A binder for this site faces a surface of mixed character. Acidic side chains lie close to arginines, aromatic rings sit among them, and a loop of small residues offers little to grip. Charge has to be placed with care, since a group that suits one patch may be repelled by the next.

The target was a C-type lysozyme inhibitor domain-containing protein from Hyphomonadaceae. All structures and binding effects described here were computed; none was measured.

Target sequence: MFKKSLTCSIIIAGAFAVTGSPANAQSLNETVSYIQGRCVNSTVLRNYSTGSRPVTALSFNVQNGIMSWRYSNGSWTTTVTVPLSDVSSITHSGTEITIRSNSRSVGLDLSDDSVGAAYDTEGFMYCPNADRIVRALEHLVSLEGDDPFAN

Starting design, a 68-residue minibinder: MIKLEDIIEALKKLSPEEREKLAEEIVEELKKAGFPEPSLDKEKKKLYFIDRGDKVVIQLGEDFSVTY

Predicted starting complex, target first:
């Protein structure tokens, strides 16, 4: 009596009937990677009230509709967070990008010396080629607006 | 109007005790001017406020310093 050979065929049906916006997820990752590639580890001058100082971008990411970046001015590392759904405008002057929100939703947190984040209606990002970065950021905002689960 | 340089210079000239009293006034002036979330932590002797999208921390004690 011969033992039957069992051939195991695994058919993986990755059917996601309703997964929201798969094209938006791919476009989101591409846009984030573009900003990271041009901004992270770049150093530009920032004008403080006390004079110009170099600032270096350390990271940029987007999670759960909240974009964040970190930068260092040599004294502190600042973490800035912005809910994409609350952005009202994005402009730039030179390498300084101004992100404005409809409410005090922009979080500002310093490493190692805070009672928590402070919140404002605006925040700043610093990157070379800021005009292109503004367009990429505007694209992130538009992707959040197209998310059927966010609207 | 309210500039970080002016705040720093005014505080630097004072003793630590005088700094804490002036910092109370600075917090109220920042609130009147519409600055977000100025605060004074009397226990840590630190004045906090936001200046053009940065959190500013001023140590008022004998180790006077400014971080931004």
């Amino acid at each position: 009596m011969f033992k039957k050979s069992l051939t195991c065929s695994i058919i993986i049906a990755g059917a996601f009937a309703v997964t929201g916006s798969p094209a938006n997820a791919q476009s989101l990752n591409e846009t984030v990677s573009y900003i990271q590639g041009r901004c992270v580890n770049s150093t530009v001058l920032r004008n403080y009230s006390t004079g110009s100082r170099p600032v270096t971008a350390l990271s940029f990411n987007v999670q759960n509709g909240i974009m964040s970046w970190r930068y260092s001015n040599g004294s502190w590392t600042t973490t800035v967070t912005v809910p994409l759904s609350d952005v009202s405008s994005i402009t730039h002057s030179g390498t300084e990008i101004t992100i404005r929100s409809n409410s005090r939703s922009v979080g500002l947190d310093l490493s190692d010396d805070s009672v928590g984040a402070a919140y404002d209606t605006e925040g700043f990002m610093y990157c070379p080629n800021a005009d292109r970065i503004v367009r990429a950021l505007e694209h992130l905002v538009s992707l959040e607006g197209d998310d059927p689960f966010a609207n | 109007m309210i500039k970080l340089e002016d705040i720093i210079e005014a505080l630097k000239k004072l003793s630590p005790e005088e700094r804490e009293k002036l910092a109370e006034e600075i917090v109220e002036e920042l609130k009147k001017a519409g600055f977000p979330e100025p605060s004074l932590d009397k226990e840590k002797k630190k004045l906090y406020f936001i200046d053009r999208g940065d959190k500013v921390v001023i140590q008022l004690g004998e180790d006077f310093s400014v971080t931004y």

On the target, the acidic residues were D109, D112, D113, D120 and E122, and the basic ones included R46 and R104. Y48, Y71, W76, Y119 and F124 supplied the rings, and S114 to A117 lay in a loop. In the starting model, binder K46 formed a salt bridge with target D113, binder D54 formed one with target R46, and binder I50 packed against L108, A118 and D120. Each design below made one substitution in the best design so far.

Design 1: G53W

G53 sat in a binder loop, in only slight contact with target L108 and F124. The substitution put the largest side chain where there had been none. The likely effect of G53W is that binding gets weaker, so the starting design was kept. The model did not settle on a placement for W53. A plausible reason is that the bulky ring had too little room.

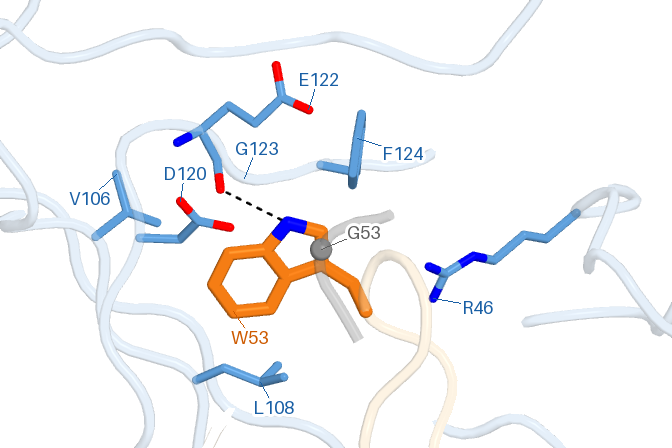
Close-up of G53W, with the old side chain gray, the new one orange, and target residues R46, V106, L108, D120, E122, G123 and F124 blue. Here and below, any dashes link polar atoms that lie close in one sampled model; the text follows the consensus of the predictions, so the two can differ.

Design 2: K44R

K44, in a binder loop, lightly touched target V115. Logged K44R. Predicted affinity for the target: maintained. The starting design stayed in place. R44 made no lasting contact with the target, while E5 lost its packing on T50 and E37 gained some on A118. Both side chains are long and positively charged, which may be why little changed.

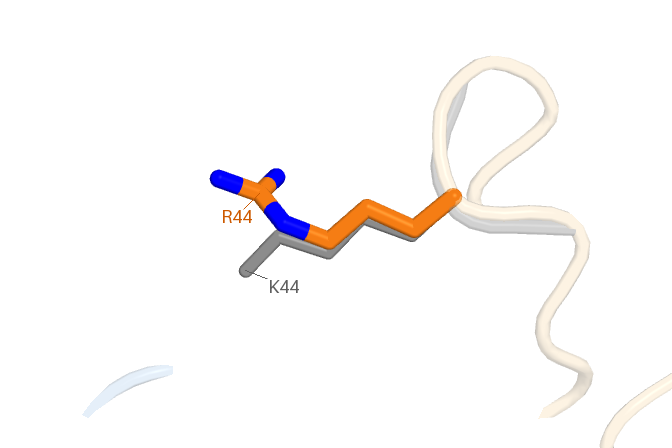
Close-up of K44R, with the old binder laid onto the new pose and no target residue close enough to be drawn.

Design 3: L4I

L4, in the first helix, brushed target S49 and T50. Our calculations indicated that L4I was neutral toward complex formation with the target, and the starting design was retained. I4 still brushed S49. The two side chains are both greasy and equal in size, so a small effect at this marginal contact seems reasonable.

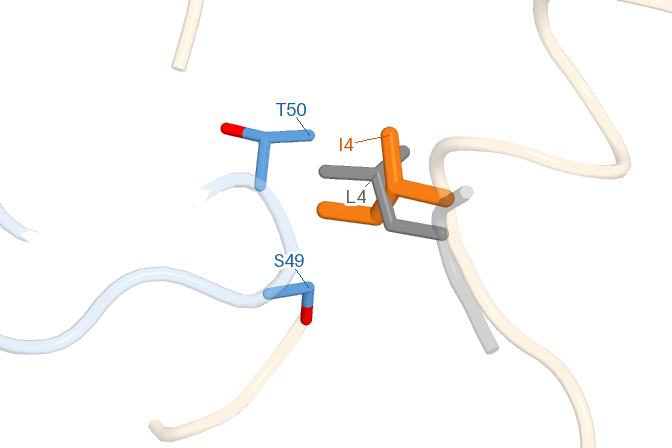
Close-up of L4I, with target residues S49 and T50.

Design 4: Y68W

Y68, the last residue of the binder, packed on target Y48, T50 and R53. It also hydrogen-bonded to T50 and R53, and its backbone bonded to N73. The likely effect of Y68W is that binding gets neither stronger nor weaker, and the starting design was carried on. W68 had no well-defined position in the model, so the contacts do not explain how the loss of tyrosine's bonds was tolerated.

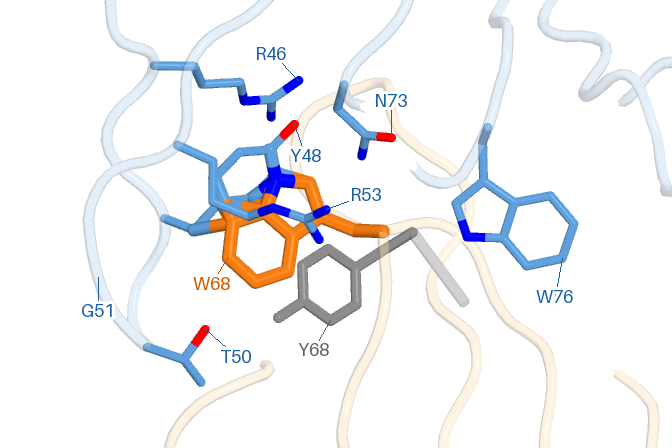
Close-up of Y68W, with target residues R46, Y48, T50, G51, R53, N73 and W76.

Design 5: K46L

K46, on the second strand, held a salt bridge with target D113. Logged K46L. Affinity for the target: maintained, by prediction. The starting design remained the reference. L46 found no lasting partner, although binder D54 gained a hydrogen bond to target T78. The modelled salt bridge may therefore have contributed little on balance.

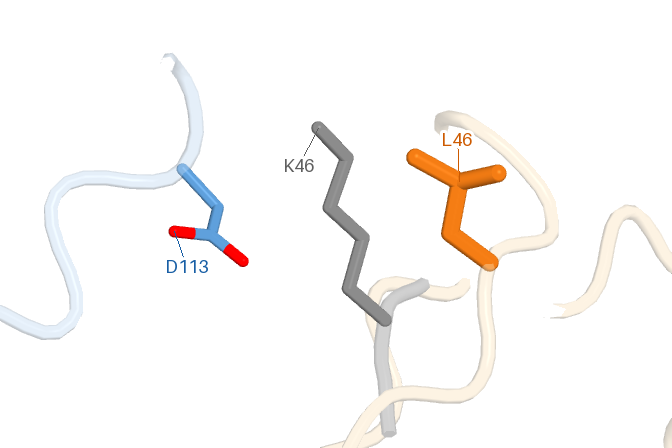
Close-up of K46L, with target residue D113.

Design 6: F35W

F35 lay in a binder loop without lasting contact with the target. Our calculations indicated that F35W was neutral toward complex formation with the target, so the starting design was kept. W35 made no lasting contact either. Swapping one aromatic ring for another away from the interface would be expected to matter little.

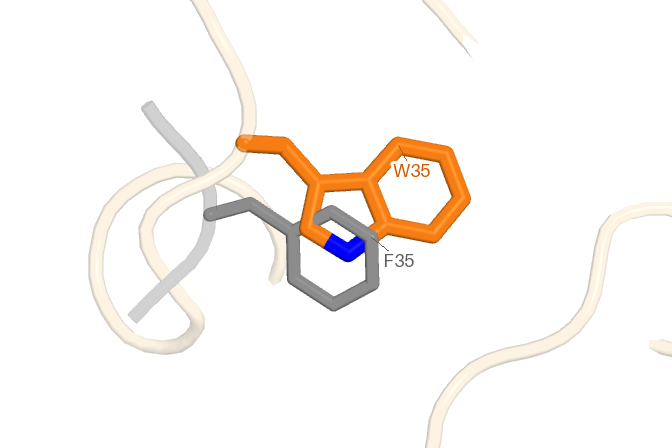
Close-up of F35W, with no target residue close enough to be drawn.

Design 7: P36I

P36, in the same loop, packed on target D120. The likely effect of P36I is that binding gets neither stronger nor weaker, and the starting design stayed. I36 was not placed reliably, so its contacts cannot be read. Both side chains are nonpolar, which may account for the small effect.

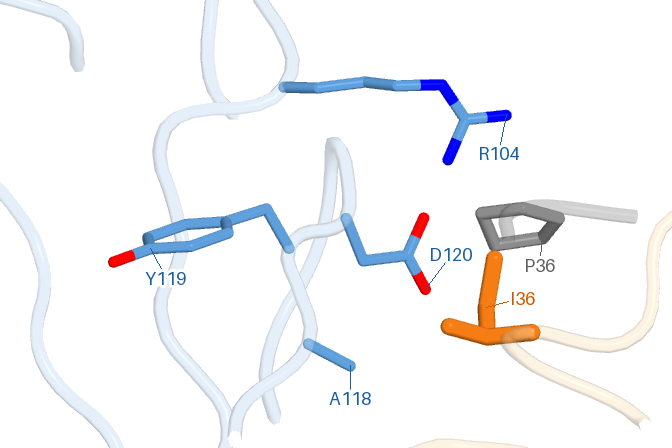
Close-up of P36I, with target residues R104, A118, Y119 and D120.

Design 8: T67K

T67, on the fourth strand, packed on target W76. Logged T67K. Predicted affinity for the target: improved. This became the best design so far. K67 kept W76, added packing on L110, and hydrogen-bonded to the backbone of S111 and D112. Lysine's length and positive charge probably suited this acidic stretch of the target better than threonine did.

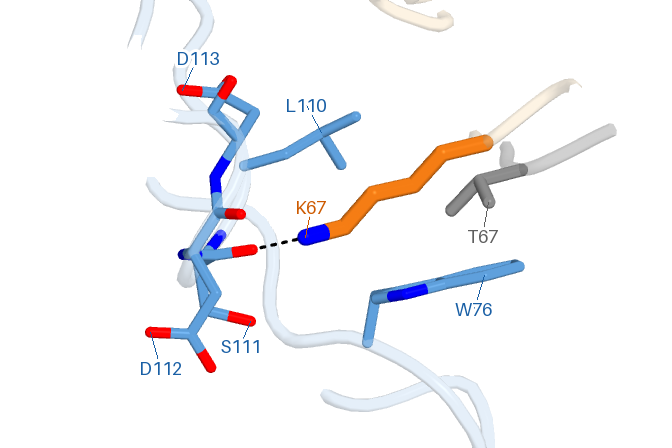
Close-up of T67K, with target residues W76, L110, S111, D112 and D113.

Design 9: E37D

E37, in a binder loop, now packed on target R104. Our calculations indicated that E37D was neutral toward complex formation with the target, and the T67K design was kept. D37 moved to A118 and Y119, bonding to the backbone of Y119. The negative charge was preserved, which may be why the change of partners cost nothing overall.

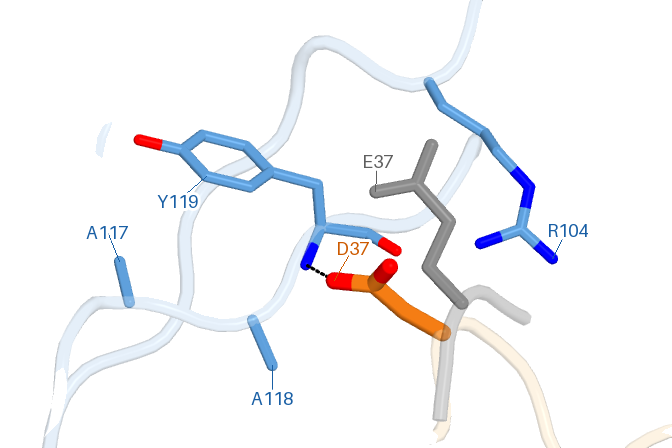
Close-up of E37D, with target residues R104, A117, A118 and Y119.

Design 10: P36T

P36 still packed on target D120. The likely effect of P36T is that binding gets neither stronger nor weaker, so the T67K design was retained. T36 kept D120, hydrogen-bonded to it, and also packed on R104. Elsewhere, K44 lost its packing on S114 and I50 lost Y119. Gains and losses may have roughly cancelled.

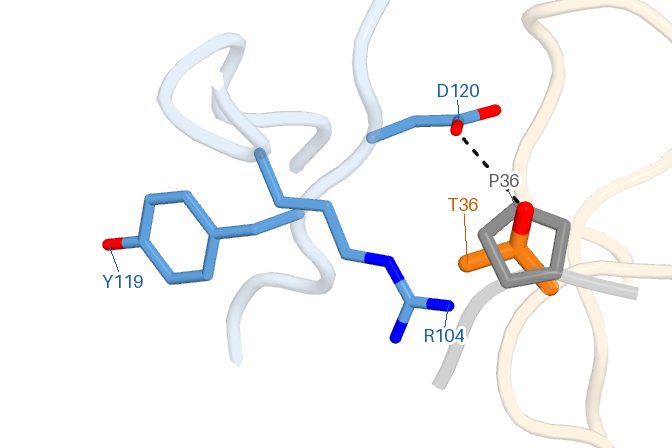
Close-up of P36T, with target residues R104, Y119 and D120.

Design 11: D41K

D41, on the first strand, made only slight contact with target V115. Logged D41K. Affinity for the target: much worsened, by prediction. The T67K design stayed in place. K41 had no dependable position in the model. The substitution reversed a charge, but the few contacts seen here do not explain so large a loss.

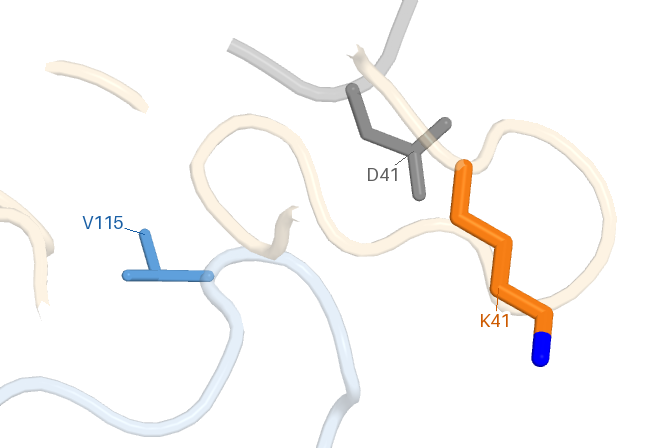
Close-up of D41K, with target residue V115.

Design 12: G53W

The first substitution was tried again, now beside K67. G53 lightly touched target R46, Y71, L108 and F124. Our calculations indicated that G53W strongly disfavored complex formation with the target, and the T67K design was kept. Again W53 could not be placed with any certainty. Crowding by the large ring remains the simplest inference.

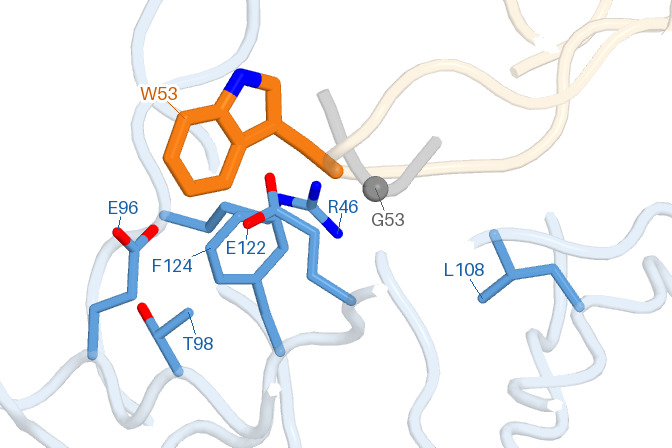
Close-up of G53W, laid onto the earlier design's pose, with target residues R46, E96, T98, L108, E122 and F124.

Design 13: K67E

K67 packed on target W76 and L110 and bonded to the backbone of S111 and D112. The likely effect of K67E is that binding gets weaker, so lysine was kept. No reliable contacts emerged for E67. Its negative charge was probably unwelcome near D112 and D113.

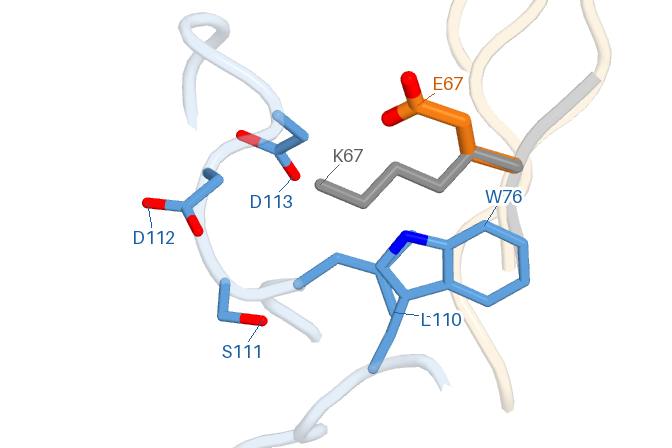
Close-up of K67E, laid onto the earlier design's pose, with target residues W76, L110, S111, D112 and D113.

Design 14: K55R

K55, on the third strand, packed on target L108, D109, L110 and A118. It formed salt bridges with D109 and D113 and bonded to the backbone of G116. Logged K55R. Predicted affinity for the target: improved. With K67 retained, this became the best design so far. R55 kept the G116 bond and most of the packing but showed neither salt bridge, while K46 gained one with D113. The contacts do not clearly explain the gain.

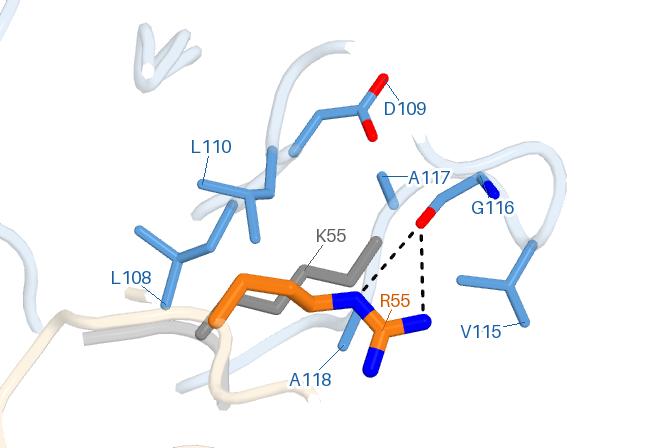
Close-up of K55R, with target residues L108, D109, L110, V115, G116, A117 and A118.

Design 15: R52P

R52, in a binder loop, packed on target F124 and formed a salt bridge with E96. Its backbone bonded to R46, whose like charge lay close by. Our calculations indicated that R52P strongly favored complex formation with the target, and it became the best design so far. P52 packed on E122, and the backbone of G53 now bonded to D120. Several older contacts disappeared, including the K46 bridge to D113. Relief of the repulsion from R46 may have outweighed them.

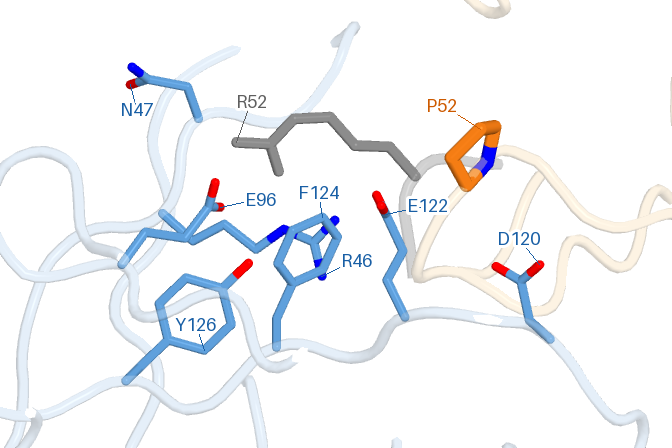
Close-up of R52P, with target residues R46, N47, E96, D120, E122, F124 and Y126.

Design 16: E37K

E37 packed on target R104 and formed a salt bridge with it. The likely effect of E37K is that binding gets much weaker, so the R52P design was kept. K37 had no trustworthy placement. Putting a positive charge near R104 would be expected to replace attraction with repulsion.

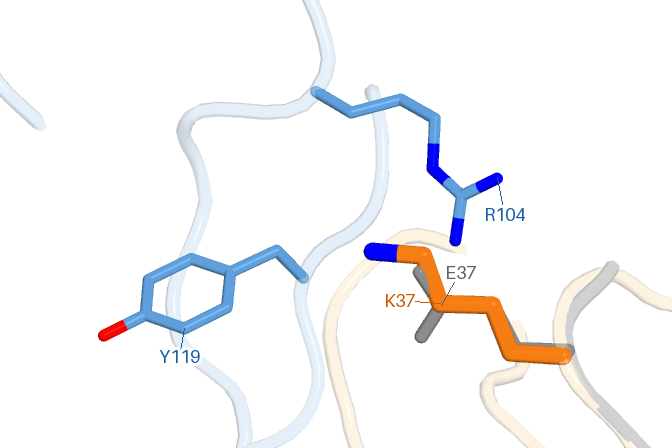
Close-up of E37K, laid onto the earlier design's pose, with target residues R104 and Y119.

Design 17: K67D

K67 packed on target W76 and formed a salt bridge with D112. Logged K67D. Affinity for the target: much worsened, by prediction. The R52P design was retained. D67 still packed on W76 and gained a salt bridge with target R53, but Y68 lost its bonds to S49 and W76. Loss of the attraction to D112 probably contributed.

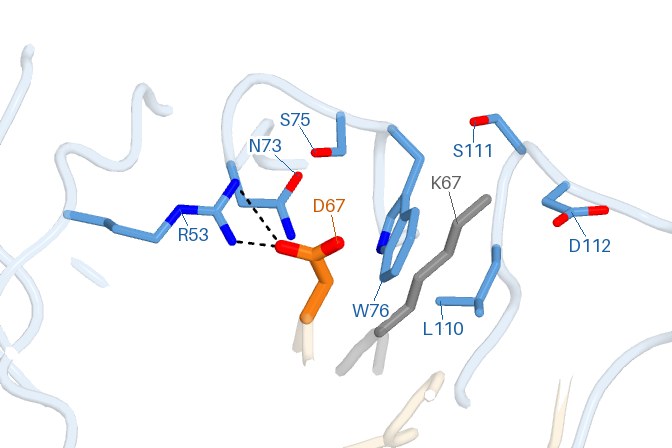
Close-up of K67D, with target residues R53, N73, S75, W76, L110, S111 and D112.

Design 18: R55D

R55 packed on target L108 and A118, formed a salt bridge with D113, and bonded to the backbone of G116. Our calculations indicated that R55D strongly disfavored complex formation with the target, so arginine stayed. D55 could not be positioned with confidence. A negative charge facing D113 was probably repelled.

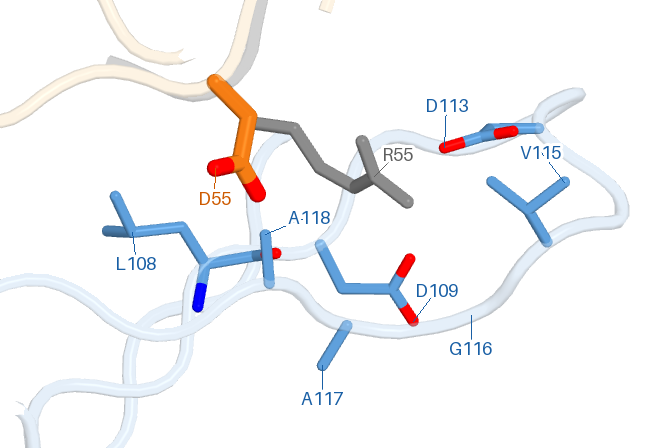
Close-up of R55D, laid onto the earlier design's pose, with target residues L108, D109, D113, V115, G116, A117 and A118.

What this target wants from a binder

The overall best was the R52P design, which carried T67K, K55R and R52P. It was predicted to bind far better than the starting design.

Final design: MIKLEDIIEALKKLSPEEREKLAEEIVEELKKAGFPEPSLDKEKKKLYFIDPGDRVVIQLGEDFSVKY

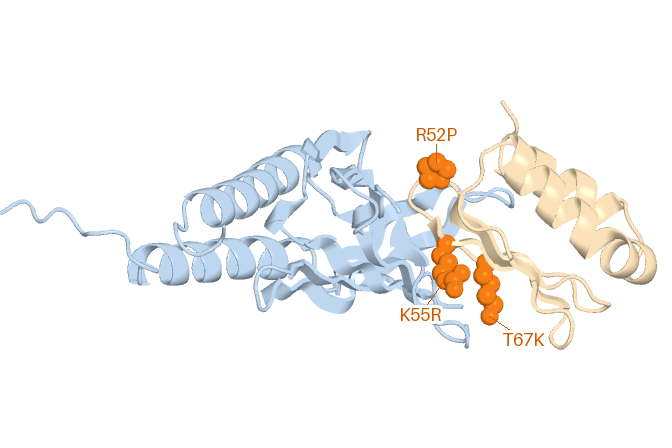
The whole final complex, with the target pale blue, the binder pale orange, and the side chains that differ from the start shown as orange spheres.

The predictions favor positive charge at two binder positions that face the target's acidic residues. Position 67 wants lysine, beside W76 and D112; threonine was weaker, and glutamate and aspartate were worse than lysine. Position 55 wants arginine, with lysine second and aspartate to be avoided. Position 37 needs the opposite, an acidic side chain near R104, where glutamate and aspartate scored alike and lysine did badly.

In the loop, the predictions favor proline over arginine at position 52, close to R46, and glycine at position 53, where tryptophan failed in two backgrounds. Aspartate is best left at position 41, though the reason is unclear. I50, packed on A118, Y119 and D120, and D54, paired with R46, also carried the final modelled interface, but neither was varied.

Positions 4, 35, 36, 44, 46 and 68 tolerated the few substitutions tried, so they look like poor places to seek large gains with similar changes. The broader lesson is to match charge patch by patch, and to add bulk only where the model shows room for it.